Student: The target is a transcriptional regulator, and its site is a mostly helical surface that mixes arginines with hydrophobic side chains. The binder is an antibody Fv, numbered sequentially along each chain.

Target: MTAREVDELFAALADPTRRRVVQLLGEQPRRAGELARAAGVSAPVVSRHLRILLAAGVVTDERVAGDARLRVFRLRHESLVALQAWLDQVQAQWTEQLGAFKRHVEAGAARRGEPAASRAADEGEERP

Starting design: VH: QVQLQQSGPRLVRPSQTLSLTCAISGDSVSSESAVWSWIRQSPSRGLEWLGRTYYSSKWSNDYAVSVKSRITVNPDTSRNQFTLQLNSVTPEDTALYYCARMPDDIDSDELYYWGQGTLVTVSS VL: QSALTQPASVSGSPGQSITISCTGTSSDPFFALLVTWYQQHPDKAPKVLLYYLDKRPSGVSSRFSGSKSGNTASLTISGLQAEDQADYHCSSDRDMTSYVFGGGTKLTVL

The two are predicted to dock like this:
Amino acid sequence: MTAREVDELFAALADPTRRRVVQLLGEQPRRAGELARAAGVSAPVVSRHLRILLAAGVVTDERVAGDARLRVFRLRHESLVALQAWLDQVQAQWTEQLGAFKRHVEAGAARRGEPAASRAADEGEERP
Amino acid sequence: QVQLQQSGPRLVRPSQTLSLTCAISGDSVSSESAVWSWIRQSPSRGLEWLGRTYYSSKWSNDYAVSVKSRITVNPDTSRNQFTLQLNSVTPEDTALYYCARMPDDIDSDELYYWGQGTLVTVSS
Amino acid sequence: QSALTQPASVSGSPGQSITISCTGTSSDPFFALLVTWYQQHPDKAPKVLLYYLDKRPSGVSSRFSGSKSGNTASLTISGLQAEDQADYHCSSDRDMTSYVFGGGTKLTVL
């Protein structure tokens, strides 16, 4: 997933109405009119939010069997997986930086000849 | 097929109200799948969206900030038309005015229709 | 001032491909996704070529295609023809209650 695709995904989810639409679609697939009523917005407003969610790949749609005029919207699972993958990547980078910091602190403590724990106790004595 | 026919005066004096009408055939002004818009075009400012009216459980309007204090867009369901009123006009309001149908319903996204255009000159 | 930036003019020879850009102000990531492109011949109303970045209405040639990079949408005309000589406008929904247009691009076919 590219940085641009991640940016678009996060921007698509930044709006509270779009998050409400996503929550409603997480419960079940729904039509645009139902989403408008449940989210408390007009049809033009929900239609624009759905267009943004479709274009960002958060949502997909299909025609109803037996009535091809009707679109049903649902979450696109791949976008949720992509969001989780991005978070995992950030966490892995942070874990690597913690490891490097830990090695630096341990090397510093060995050079001074003191365990890190004994230094914290010394600071507590100086407070009024 | 949807057609938009514009009418209204082509010359308006400064400080007066510019009034234009857009008559609709092949669709209803109260259609919940459409937004009815006014746009103008001038050499100095290009295309400029002015405002819209639409029905979604109730009638609503949105207006461009630049004209919001002077503009009114009204539907007329009995005549199947919508109007533009722009108060207190100046020569800077001289432009080619268009009405347009723009899609509102995600199920009919490609239904764009424009009127023929009306050149309005604001001059004493 | 227009909120969307287009080049004032572009030119190309018959058979070539040309691209017209439309750049939004700031880092609005949805500007390009909601772009509509219009073609306007002299003395005629604008006609939609593409909506929502790359969707083509029935009856519009497949020579017209759309793409994006960041907050810049692009209209590409392949196999340029004399009748493509026209003005081209982009528009986008800025905040669900207003539209903005670009300044327009005059295409000359050489």

Tutor: All structures and binding effects here are computed, and confirming them would take experiments.

Student: VL Asp93 lies against target Arg48 and forms a salt bridge with it. What does Asp93Tyr do?

Tutor: The modelled interaction is essentially unchanged, so the start remains the working design. Tyrosine rests against the same arginine, and its hydrogen bond may offset the lost bridge.

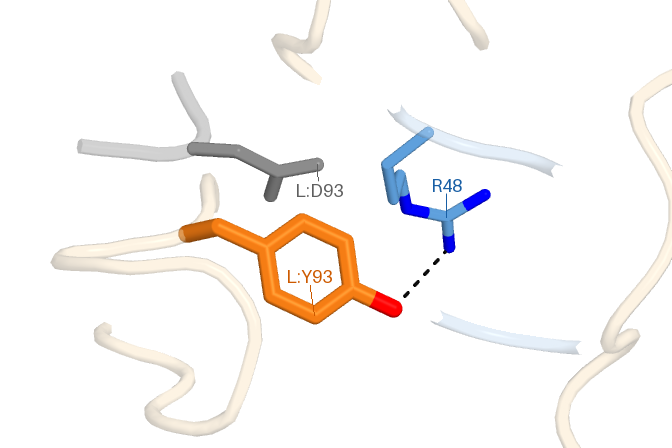
VL Asp93Tyr beside target Arg48, with the old side chain gray, the new orange and target residues blue. These views use one predicted model apiece and draw its polar contacts as dashes; the description keeps to bonds found in a majority of the models.

Student: And VH Asp109Tyr, where the aspartate has no lasting target contact?

Tutor: Predicted binding stays level, and the substitution is left out. Tyrosine finds no steady partner either, though VL contacts shift around target Arg48 and Arg51.

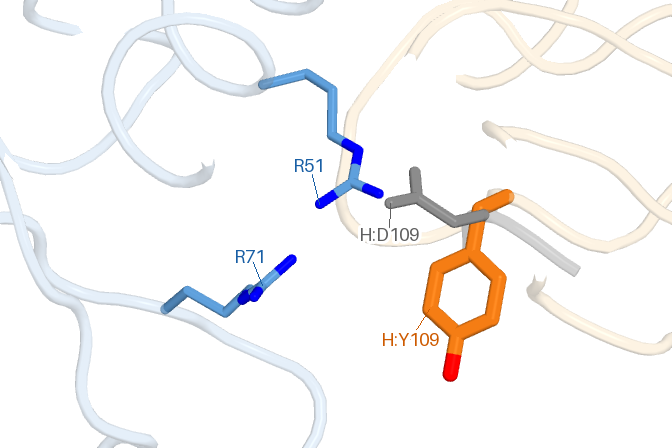
VH Asp109Tyr with target Arg51 and Arg71.

Student: VH Tyr54, in CDR-H2, rests on target Pro44. What about Tyr54Pro?

Tutor: The modelled interface deteriorates, so tyrosine stays. No reliable bound arrangement emerges. Proline removes the aromatic ring and may also distort the loop.

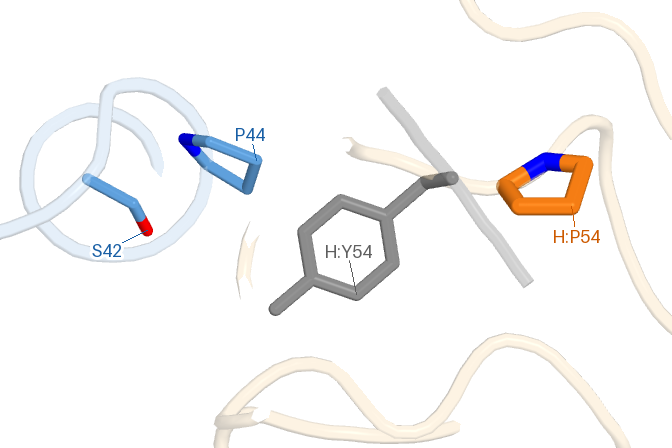
VH Tyr54Pro with target Ser42 and Pro44.

Student: VH Asp104, in CDR-H3, touches target Pro44 and makes a backbone hydrogen bond to target Ser47. How does Asp104Ala fare?

Tutor: The modelled interaction gets stronger, and this becomes the working design. Alanine preserves both contacts, while target Arg48 switches its salt bridge from VL Asp93 to VL Asp28. The removed carboxylate may have been costly to bury without a charged partner.

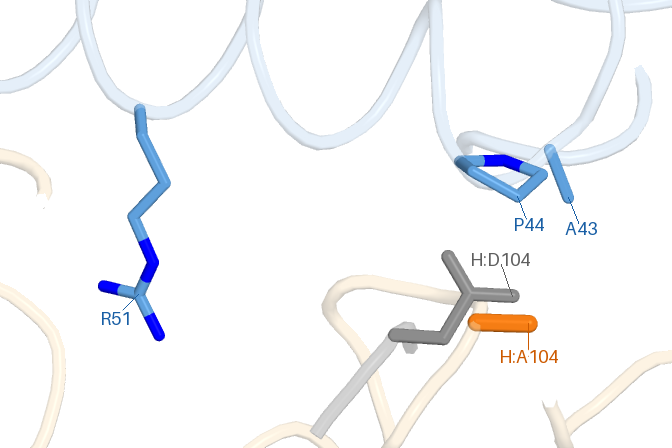
VH Asp104Ala with target Ala43, Pro44 and Arg51.

Student: VL Met96, in CDR-L3, lies against target Val45, Arg48 and His49. What follows from Met96Asp?

Tutor: It is computed to be favorable and is carried forward. Aspartate still touches the valine, forms a salt bridge with the arginine and hydrogen-bonds to the histidine. A short acid probably complements this basic patch better than methionine does.

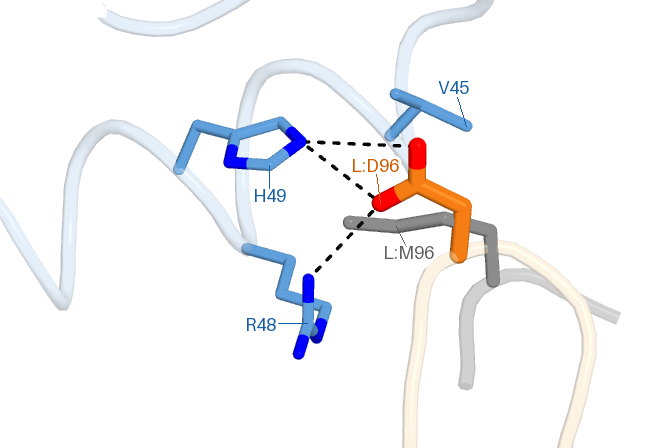
VL Met96Asp with target Val45, Arg48 and His49.

Student: VH Ser57 has no regular partner on the target. Does Ser57Gly matter?

Tutor: It is computed to be neutral and is not kept. Glycine makes no steady contact either.

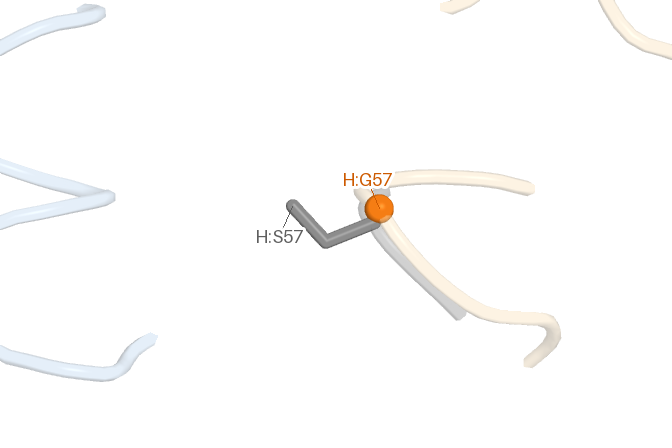
VH Ser57Gly, with no target residue near enough to draw.

Student: VH Tyr54 now touches target Ser42 and Pro44, hydrogen-bonding to the serine. What does Tyr54Phe do?

Tutor: Expected binding is about the same, and tyrosine remains. Phenylalanine meets both residues without the hydrogen bond, suggesting that the ring matters more than the hydroxyl.

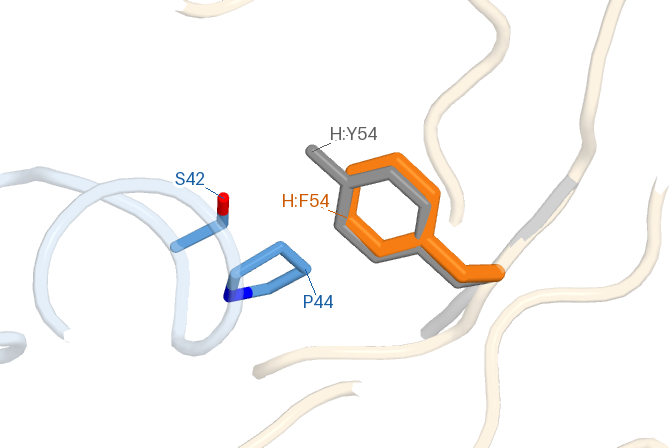
VH Tyr54Phe with target Ser42 and Pro44.

Student: And VH Tyr54Met, replacing that same tyrosine?

Tutor: This design is expected to be a weaker binder and is set aside. Methionine reaches only target Pro44, and VH Ser56 loses its hydrogen bond to the backbone of target Ala43. A flexible chain seems a poor substitute for a flat ring.

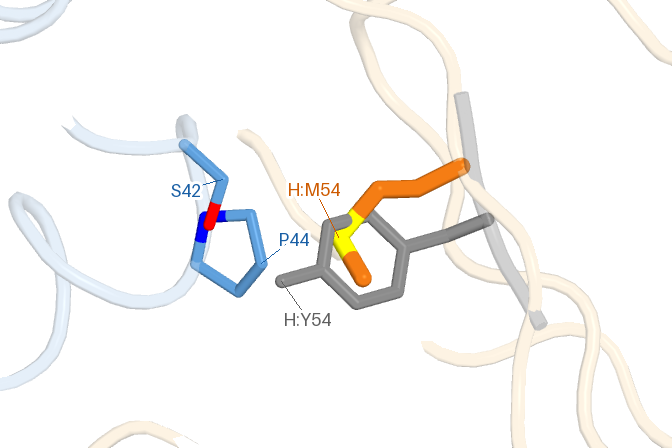
VH Tyr54Met with target Ser42 and Pro44.

Student: Consider VH Ser56Gly with VL Phe30Met/Arg94Ser/Asp96Glu. On the target, the original serine contacts Ser42 and Ala43, the phenylalanine covers Ala11, Ala12 and Ile52, the arginine grazes Arg48, and the aspartate engages Val45, Arg48 and His49.

Tutor: The modelled interaction gets much weaker, so none is kept. VH Gly56 loses the serine's contacts. VL Glu96 hydrogen-bonds to target Thr17 and His49, but lacks the salt bridge and sits near the like charge of target Asp15. VL Met30 and Ser94 retain their predecessors' contacts. The lost polar bonds are plausible causes, but no substitution is isolated.

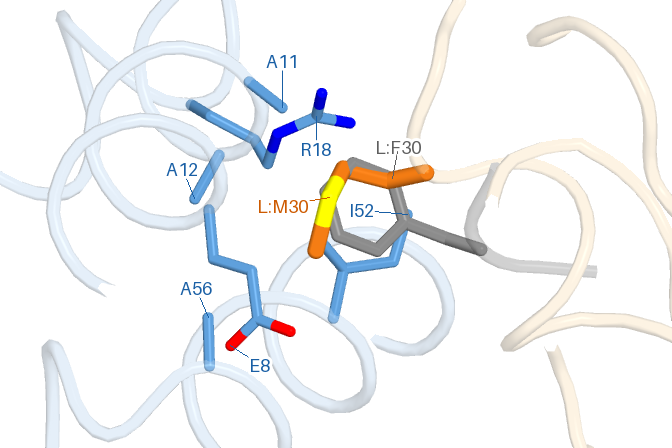
VL Phe30Met with target Ala11, Ala12, Ile52 and neighbors.

Student: VL Leu33 leans on target Ala55. What about Leu33Gln?

Tutor: The modelled interface holds steady, and leucine stays. Glutamine touches the same alanine, so this spot apparently tolerates a polar side chain.

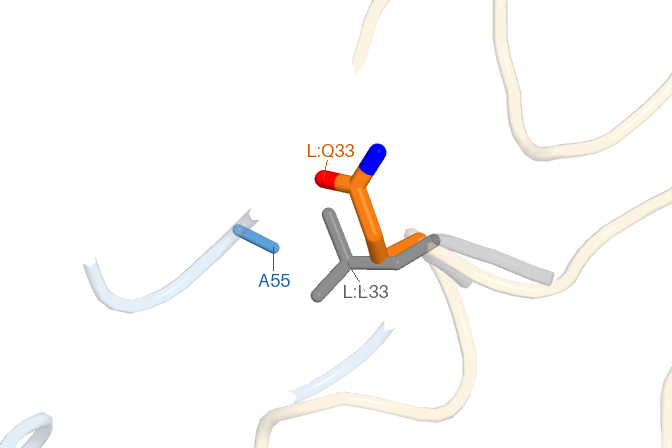
VL Leu33Gln with target Ala55.

Student: How about VH Ile106Glu with VL Asp93Tyr/Arg94Glu/Asp95Glu? The isoleucine nestles against target Arg51, Arg71 and Phe73. VL Asp93 rests on target Arg48, which the other two only brush.

Tutor: The combination is computed to be strongly unfavorable and is dropped. VH Glu106 forms salt bridges with target Arg51 and Arg71 but leaves target Phe73. VL Tyr93 still meets target Arg48, while the new VL glutamates find little contact. Salt bridges may not repay lost hydrophobic packing, though any of the four substitutions could contribute.

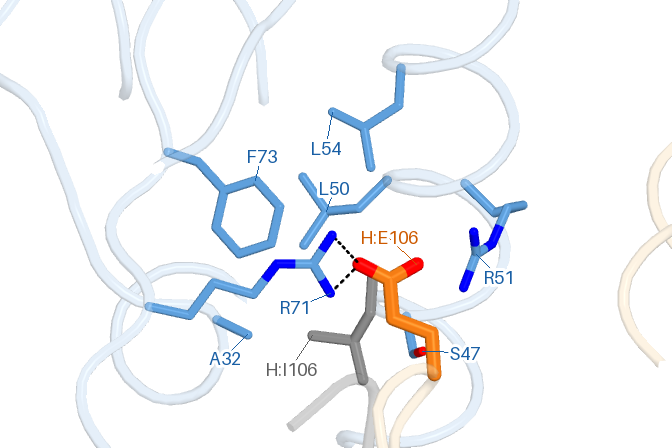
VH Ile106Glu with target Leu50, Arg51, Arg71, Phe73 and neighbors.

Student: VH Asp107 touches target Leu70 and hydrogen-bonds to the backbone of target Arg71. What does Asp107Thr do?

Tutor: The modelled interface deteriorates, so aspartate is retained. Threonine lies against the arginine without that bond, and VH Ile106 loses its packing there. An acid probably suits these basic surroundings better.

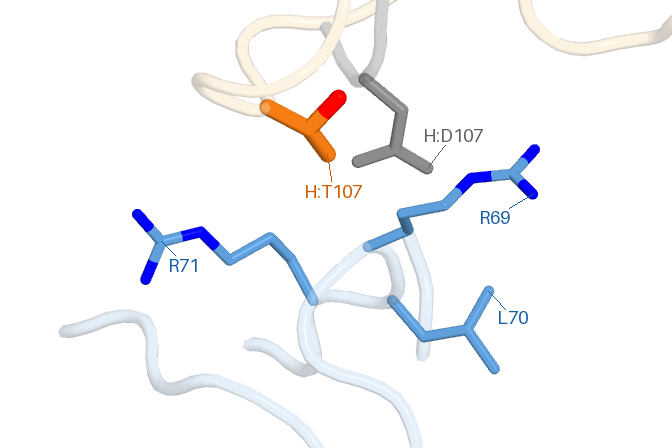
VH Asp107Thr with target Arg69, Leu70 and Arg71.

Student: VH Asp105 just skims target Ser47. And Asp105Ser?

Tutor: A weaker binder is expected, and the working design stands. Serine grazes target Ala43 and Ser47, and packing rearranges around target Ser42 and Pro44. Its own contacts do not explain the loss; loop shape might.

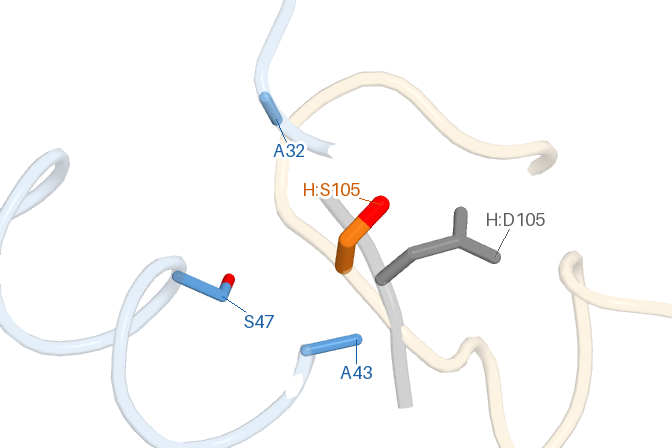
VH Asp105Ser with target Ala32, Ala43 and Ser47.

Student: What of VH Val29Ile with VL Phe30Gly/Leu33Ala/Arg94Tyr? The valine has no steady contact. On the target, the phenylalanine covers Ala11, Ala12 and Ile52, the leucine meets Ala55, and the arginine brushes Arg48.

Tutor: The modelled interface improves, and all four enter the working design. VH Ile29 still lacks a partner, VL Gly30 and Ala33 scarcely reach the target, and VL Tyr94 makes a backbone hydrogen bond to target Arg48. VH Ile106 adds packing with target Ser47 and Leu50, and VH Glu110 pairs with target Arg51. A less bulky CDR-L1 may let other loops settle closer, but the credit cannot be divided.

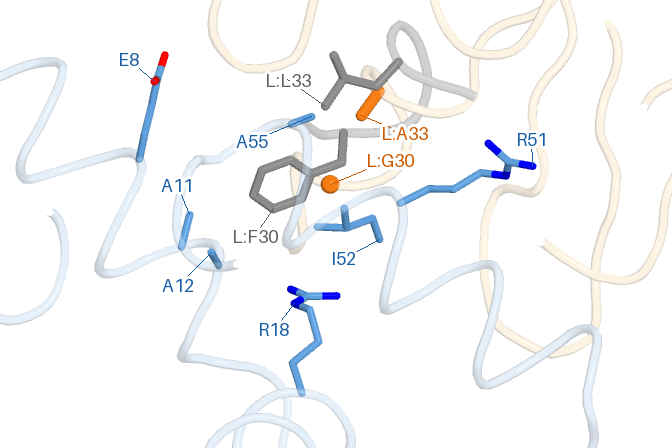
VL Phe30Gly/Leu33Ala with target Ala11, Ala12, Arg51, Ile52, Ala55 and neighbors.

Student: VL Gly30 now only grazes target Ile52. What happens with Gly30Phe?

Tutor: Predicted binding hardly moves, so glycine stays. The ring spreads over target Glu8, Ala11, Ala12, Ile52, Ala55 and Ala56, while VL Asp28 loses a salt bridge to target Arg18. Gains and losses may cancel, and removing this ring seems not to explain the preceding improvement.

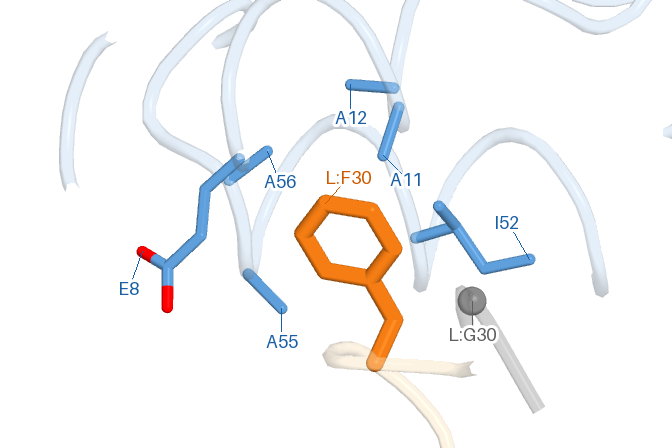
VL Gly30Phe with target Glu8, Ala11, Ala12, Ile52, Ala55 and Ala56.

Student: And VL Gly30Glu, from that same glycine?

Tutor: Here the modelled interaction gets weaker, and glycine is kept. Glutamate lies against target Ile52, probably paying to place a charge on a nonpolar patch that accepts glycine or phenylalanine.

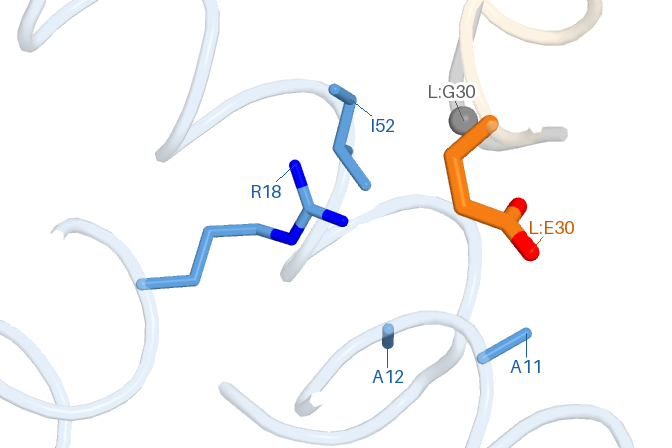
VL Gly30Glu with target Ala11, Ala12, Arg18 and Ile52.

Student: Which design ranks highest overall?

Tutor: The one with VH Val29Ile/Asp104Ala and VL Phe30Gly/Leu33Ala/Arg94Tyr/Met96Asp, which is expected to be a much stronger binder than the start.

Final design: VH: QVQLQQSGPRLVRPSQTLSLTCAISGDSISSESAVWSWIRQSPSRGLEWLGRTYYSSKWSNDYAVSVKSRITVNPDTSRNQFTLQLNSVTPEDTALYYCARMPADIDSDELYYWGQGTLVTVSS VL: QSALTQPASVSGSPGQSITISCTGTSSDPGFAALVTWYQQHPDKAPKVLLYYLDKRPSGVSSRFSGSKSGNTASLTISGLQAEDQADYHCSSDYDDTSYVFGGGTKLTVL

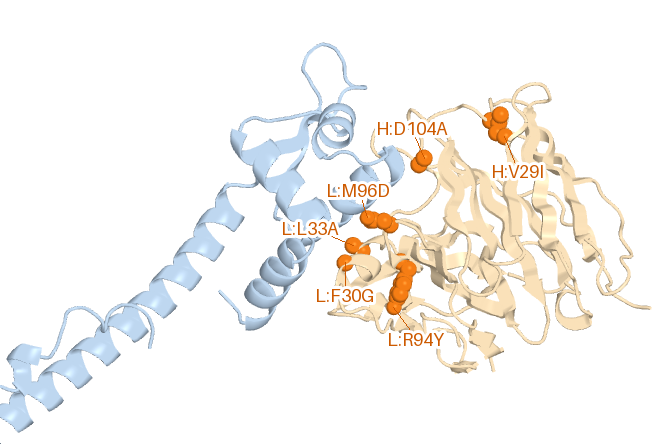
The final complex, with the target pale blue, the binder pale orange and side chains that differ from the start as orange spheres.

Student: So what does this target want from a binder?

Tutor: The predictions favor an aromatic ring at VH 54 against target Ser42 and Pro44, alanine over aspartate at VH 104, and aspartate at VL 96 beside target Arg48 and His49. They also favor keeping VH Asp105 and Asp107. VH Ile106 against target Leu50 and Phe73, and VH Ser56 bonded to target Ala43, look valuable too, though that evidence comes from combined substitutions.

VH 57 and VL 33 appear tolerant. The predictions discourage proline or methionine at VH 54 and glutamate at VL 30. Despite the target's many arginines, they favor acids only at particular positions, with hydrophobic patches left to uncharged residues.